The target is a carboxypeptidase family protein from Alphaproteobacteria.

Target sequence: MIRPALVLLLLGLSAGITQAQSPSATISGELSYPSDHIPQDLRICAISLLTREGICTSRKTRRGRVTRYELKVPPGSYHVHATTAEWDGPPAYYSEFVTCGLDIKCPSHKPIAVTVKAGERRDGVHPGDWYAN

Starting antibody Fv, numbered sequentially along each chain: VH: QVQLVQSGAEVKKPGASVKVSCKASGYTFLLAPITWVRQAPGQGLEWMGWILPLNGVTNYAQRLQGRVTMTTDTSTSTAYMELRSLRSDDTAVYYCARDNKVLFGGGYEPDAPWGQGTLVTVSS VL: DIQMTQSPSSLSASVGDRVTITCRASQSIDGYVNWYQQKPGKAPKLLISAGGYLQSGVPSRFSGSGSGTDFTLTISSLQPDDFATYYCQQTYKLPRTFGQGTKLEIK

Co-folded model of the target and the binder:
Amino acid sequence: MIRPALVLLLLGLSAGITQAQSPSATISGELSYPSDHIPQDLRICAISLLTREGICTSRKTRRGRVTRYELKVPPGSYHVHATTAEWDGPPAYYSEFVTCGLDIKCPSHKPIAVTVKAGERRDGVHPGDWYAN
Amino acid sequence: QVQLVQSGAEVKKPGASVKVSCKASGYTFLLAPITWVRQAPGQGLEWMGWILPLNGVTNYAQRLQGRVTMTTDTSTSTAYMELRSLRSDDTAVYYCARDNKVLFGGGYEPDAPWGQGTLVTVSS
Amino acid sequence: DIQMTQSPSSLSASVGDRVTITCRASQSIDGYVNWYQQKPGKAPKLLISAGGYLQSGVPSRFSGSGSGTDFTLTISSLQPDDFATYYCQQTYKLPRTFGQGTKLEIK
């Protein structure tokens, strides 16, 4: 015989368990491109270092001349890159070249691992290294 | 000061090739794209494609695919555009230009210099 | 390819006049329009980049506006230095096509 209190506990457990285990980290940043526009098909992906799987978006928000992206991802470590069909070169990573200021004096194009925990919002992840070989 | 200086005028026969040079100075050549644009006599501007000097990535107008090659020589800060299998309707002034690029924070490079142009005449 | 249709093909105006040049795209281009000025025997000069942004050193009498398929370059008070041919260019899609041009002559 199932009690009415057990039904309430099952509803509470289902809601709590489902939401507590959902992905809740956010990665965001600004977009750039070596030409006078941001391509409409530009796709931003967070690639899991553990699973090698990507979580991607083509959704962009533009305010004035600044174009941004946002990705919701499970807690974990990621490389973040951008791609477009009009670019026949390597993906543009969030890399040491970006954090060095896109300066030819900084020789490293190594992608930067972005590690996020549940509930964390990590901004400043700019997949702007269009200059790698 | 920022400059793009192009090679001199060329006269070619149909079926030949032409290679136009564009020497850059006064800025960081490796990190700024070079765009090529042509203009037939008395006509408008036609976008041909662009190249990023640092890594050689190119993009060409589809109707020129297979006939155009864009390259750079980073040791001389020089971009090149080669057009093959020339026809009389390839007669034009060919321009190189440093592309304007989207920067973080929404800025654009303040100067978008063009070369002086190179007349290529294709006649039998 | 996206077609850019400029009008008028030519016009004459006096110093001090307000001048408008229009450009129509064959499809919506989300504001990705550049405007160029070209004087005889010279390379084109970028005046206004996508979103209506005036380039450094370009006089404030130049402005760009429009949305969807219809775009306008305005010169609020024409000066002698402004007679030239003007081109629009879409940068939304490859190839980045230009309009046919508008020749602006001083009366």

All structures and binding outcomes here are computed predictions, not measurements.

The first mutant is light-chain Y32S, at a CDR-L1 tyrosine that rests against the target's H37. The prediction is no change in binding. Serine makes no steady contact, suggesting that the ring's packing is dispensable here. We keep the starting design.

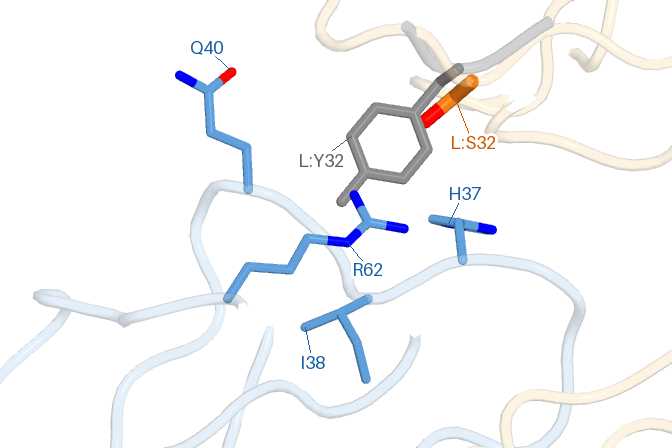
Light-chain Y32S near target H37 and R62, with the old side chain gray, the new one orange and target residues blue. In every panel, a dashed line is a polar contact in that particular model; some don't hold up in repeat predictions, and the text doesn't count them.

Heavy-chain K101W replaces a CDR-H3 lysine lying against target P34 and S35. The binder with K101W is predicted to match the starting design. Tryptophan touches the same two residues, so its extra bulk apparently buys nothing, and lysine stays.

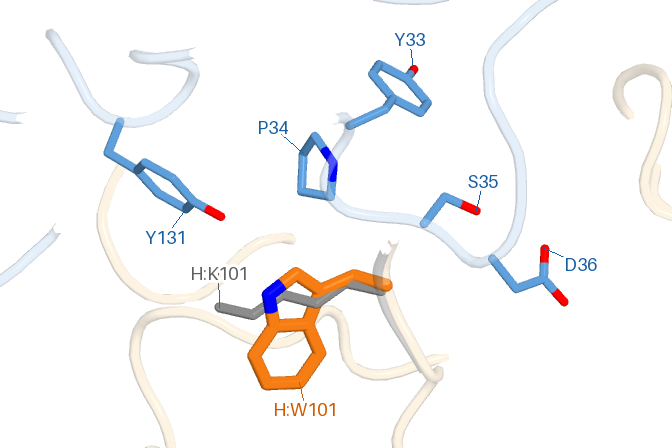
Heavy-chain K101W beside target P34 and S35.

Next come heavy-chain T58E and N100L together. T58 only grazes target D88, while N100 forms a backbone hydrogen bond with D36. Carrying both, the modelled complex appears about as stable as the original. Glutamate finds no steady partner, and leucine keeps the backbone bond, which may be why little changes. Neither is kept.

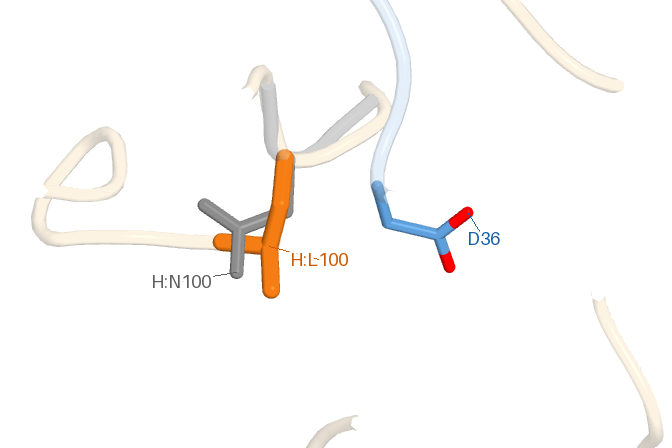
Heavy-chain N100L beside target D36.

Consider heavy-chain K101P, back at the lysine touching target P34 and S35. It is predicted to improve binding. Proline touches only P34, while salt bridges appear from light-chain D30 to target R62 and light-chain R96 to target D36. Since lysine and tryptophan fare alike, proline may help by restraining the loop's backbone. This becomes the best design so far.

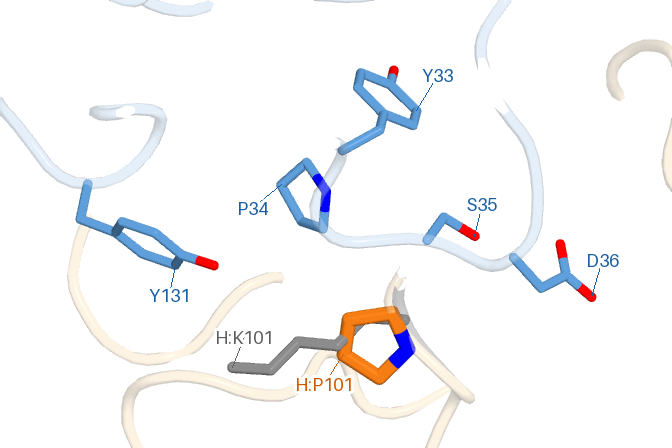
Heavy-chain K101P beside target P34 and S35.

Heavy-chain L31W and G105E change a CDR-H1 leucine that contacts target Y131 and a CDR-H3 glycine whose backbone bonds to E30. Predicted affinity is severely compromised. Tryptophan spreads across target F97, L102, D103, I104 and Y131, but the N100 backbone bond and the light-chain D30 salt bridge disappear. The ring may displace the binder, or the new glutamate may be repelled by E30. The pair is dropped.

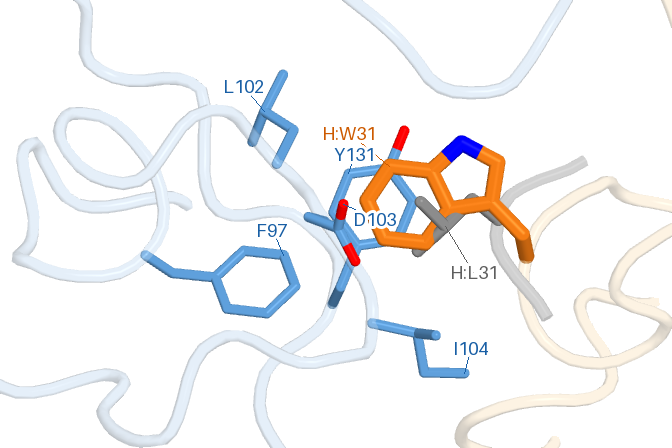
Heavy-chain L31W among target F97, L102, I104 and Y131.

Heavy-chain N100Q and V102I both sit in CDR-H3. N100 has its backbone bond to target D36, while V102 pairs with the backbone of Y33 and S35 and touches D36, H37 and I38. Together they give a better binder, by prediction. Glutamine's backbone now bonds to S35, and isoleucine shifts toward S32, Y33, P34, L102, W130 and Y131. More hydrophobic burial could explain the gain, though neither mutation can be credited alone. Both join the best design so far.

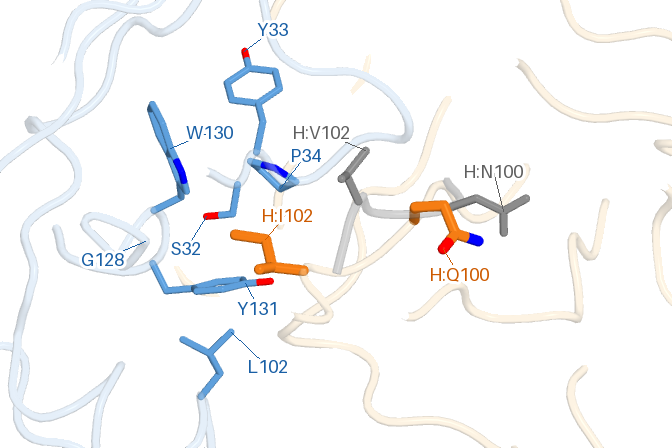
Heavy-chain V102I and N100Q near target Y33, P34, W130 and Y131, with the old binder laid onto the new pose.

Heavy-chain G106R replaces a glycine that just brushes target E30, R65 and V66. The binder with G106R is expected to underperform the best design so far. Arginine only skims R65, and putting one positive charge near another may be the cost. Glycine stays.

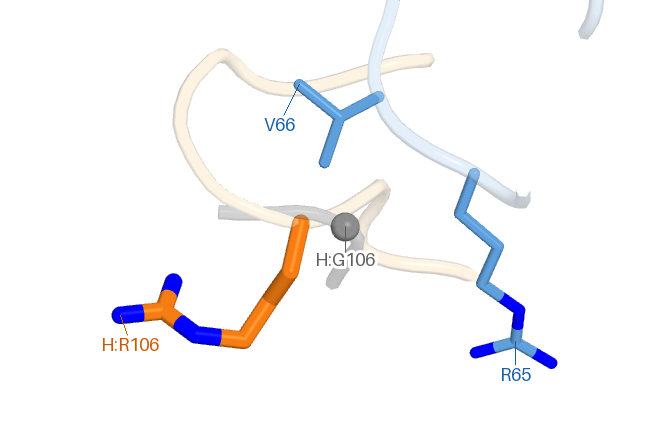
Heavy-chain G106R near target R65 and V66.

Light-chain Y92L alters a CDR-L3 tyrosine that both rests on target Q40 and hydrogen-bonds to it. Carrying Y92L, the modelled complex appears less stable than the best design so far. Leucine still touches Q40 but cannot make the bond, so the tyrosine's hydroxyl or broad ring probably matters. We keep tyrosine.

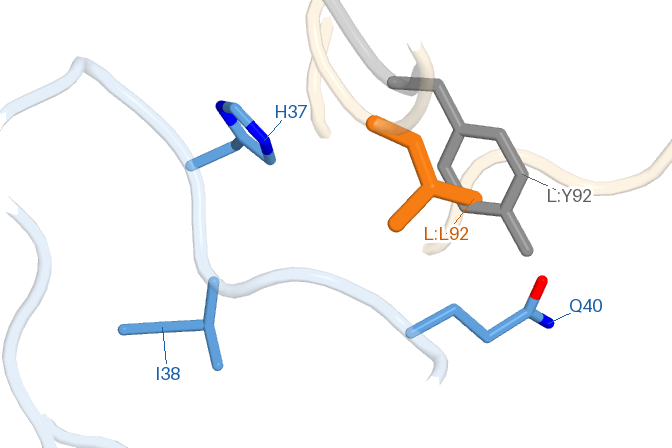
Light-chain Y92L beside target Q40.

Now consider heavy-chain L31Y with N59S. L31 currently touches target I104 and Y131 and bonds to the latter through its backbone, while N59 bonds to the backbone of E86. The pair is predicted to worsen binding greatly. Tyrosine adds bonds to the target backbone at L102 and I104, but the shorter serine hardly reaches E86. That lost bond may be responsible, although both mutants with an aromatic at position 31 fare very badly. Neither mutation is kept.

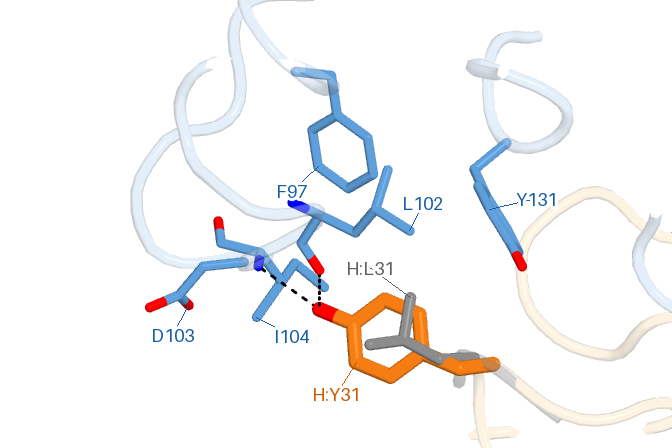
Heavy-chain L31Y near target L102, I104 and Y131.

Heavy-chain Q100F swaps the glutamine that lies against target S35 and D36 and shares a backbone bond with S35. Expected affinity is compromised. Phenylalanine retains only the D36 contact. Leucine was tolerated in an earlier pair, so the trouble is probably the rigid ring's fit more than its hydrophobicity. Glutamine stays.

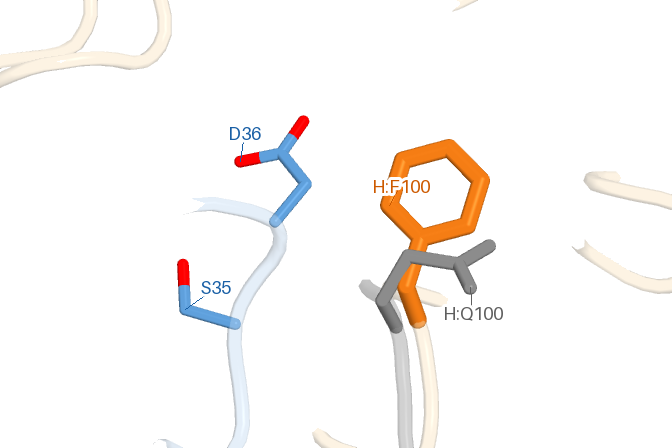
Heavy-chain Q100F beside target S35 and D36.

Heavy-chain G105A adds a methyl group to the glycine whose backbone bonds to target E30. The prediction is a worse binder. The bond survives, so this contact does not explain the loss. The loop may need glycine's flexibility or small size, which would also fit the G105E pair's result. We keep glycine.

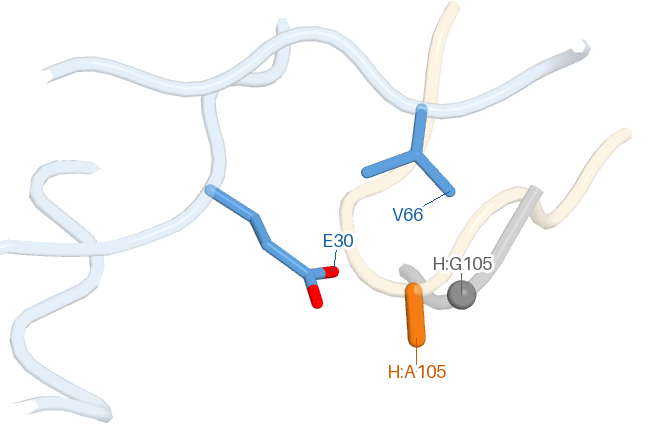
Heavy-chain G105A near target E30 and V66.

Heavy-chain P33T changes a CDR-H1 proline that sits against target P34. The binder with P33T is predicted to outbind the best design so far. Threonine keeps that contact and adds hydrogen bonds to S35 and the backbone of P34. It offers a hydroxyl and a backbone NH, both absent from proline, which likely suit this loop's polar groups. P33T is carried forward.

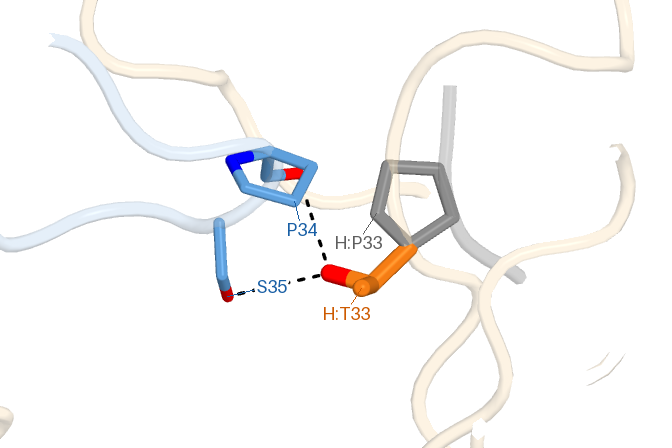
Heavy-chain P33T beside target P34 and S35.

Heavy-chain L54Y and G106A change a CDR-H2 leucine touching target Y131 and the glycine that skirts E30, R65 and V66. With both, the modelled complex appears as stable as the best design so far. Tyrosine extends to F97 and I104 and bonds to H109, while alanine makes no steady contact. The new contacts may be worth little, or alanine may offset them. The pair is set aside.

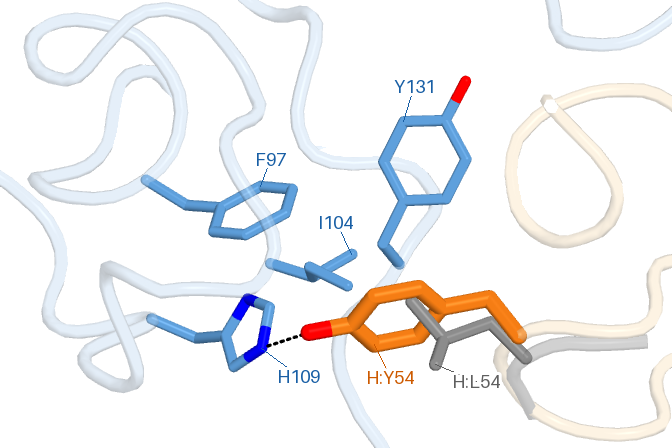
Heavy-chain L54Y among target F97, I104, H109 and Y131.

Consider heavy-chain L103F, at a CDR-H3 leucine in only glancing contact with target L31 and R65. It is predicted to leave binding about the same. Phenylalanine reaches target L102, but light-chain Y32 loses a bond to the backbone of I38, perhaps an even trade. Leucine stays.

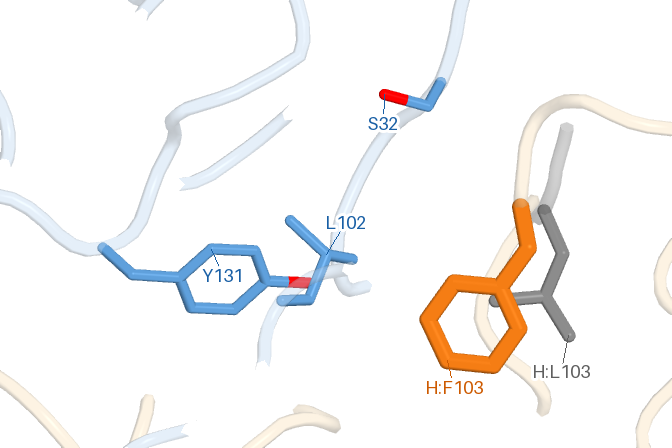
Heavy-chain L103F near target S32, L102 and Y131.

The best design overall carries heavy-chain P33T, N100Q, K101P and V102I, and is predicted to bind far better than the starting antibody.

Final sequence: VH: QVQLVQSGAEVKKPGASVKVSCKASGYTFLLATITWVRQAPGQGLEWMGWILPLNGVTNYAQRLQGRVTMTTDTSTSTAYMELRSLRSDDTAVYYCARDQPILFGGGYEPDAPWGQGTLVTVSS VL: DIQMTQSPSSLSASVGDRVTITCRASQSIDGYVNWYQQKPGKAPKLLISAGGYLQSGVPSRFSGSGSGTDFTLTISSLQPDDFATYYCQQTYKLPRTFGQGTKLEIK

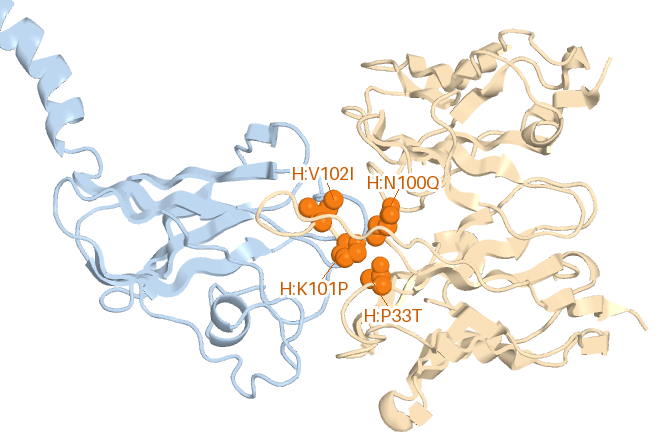
The final complex, with the target pale blue, the binder pale orange and side chains that differ from the start as orange spheres.

The predictions favor a binder that closely follows the target's loop from S32 to I38. On the heavy chain, that means a small hydrogen-bonding residue at 33, proline at 101, and glutamine at 100 paired with isoleucine at 102. In the final model, I102 again pairs with the backbone of target Y33 and S35, and heavy-chain F104 covers target L31, V98 and H126.

Around this core, the models keep heavy-chain leucines against target Y131 and heavy-chain N59 bonded to E86. On the light chain, they favor tyrosine at 92 against target Q40, and show D30 and R96 in salt bridges with R62 and D36.

On the heavy chain, the predictions argue against replacing G105, against phenylalanine at 100 and arginine at 106, and more tentatively against aromatics at 31. Larger rings often add contacts, but none of the mutants that introduce one improves predicted binding.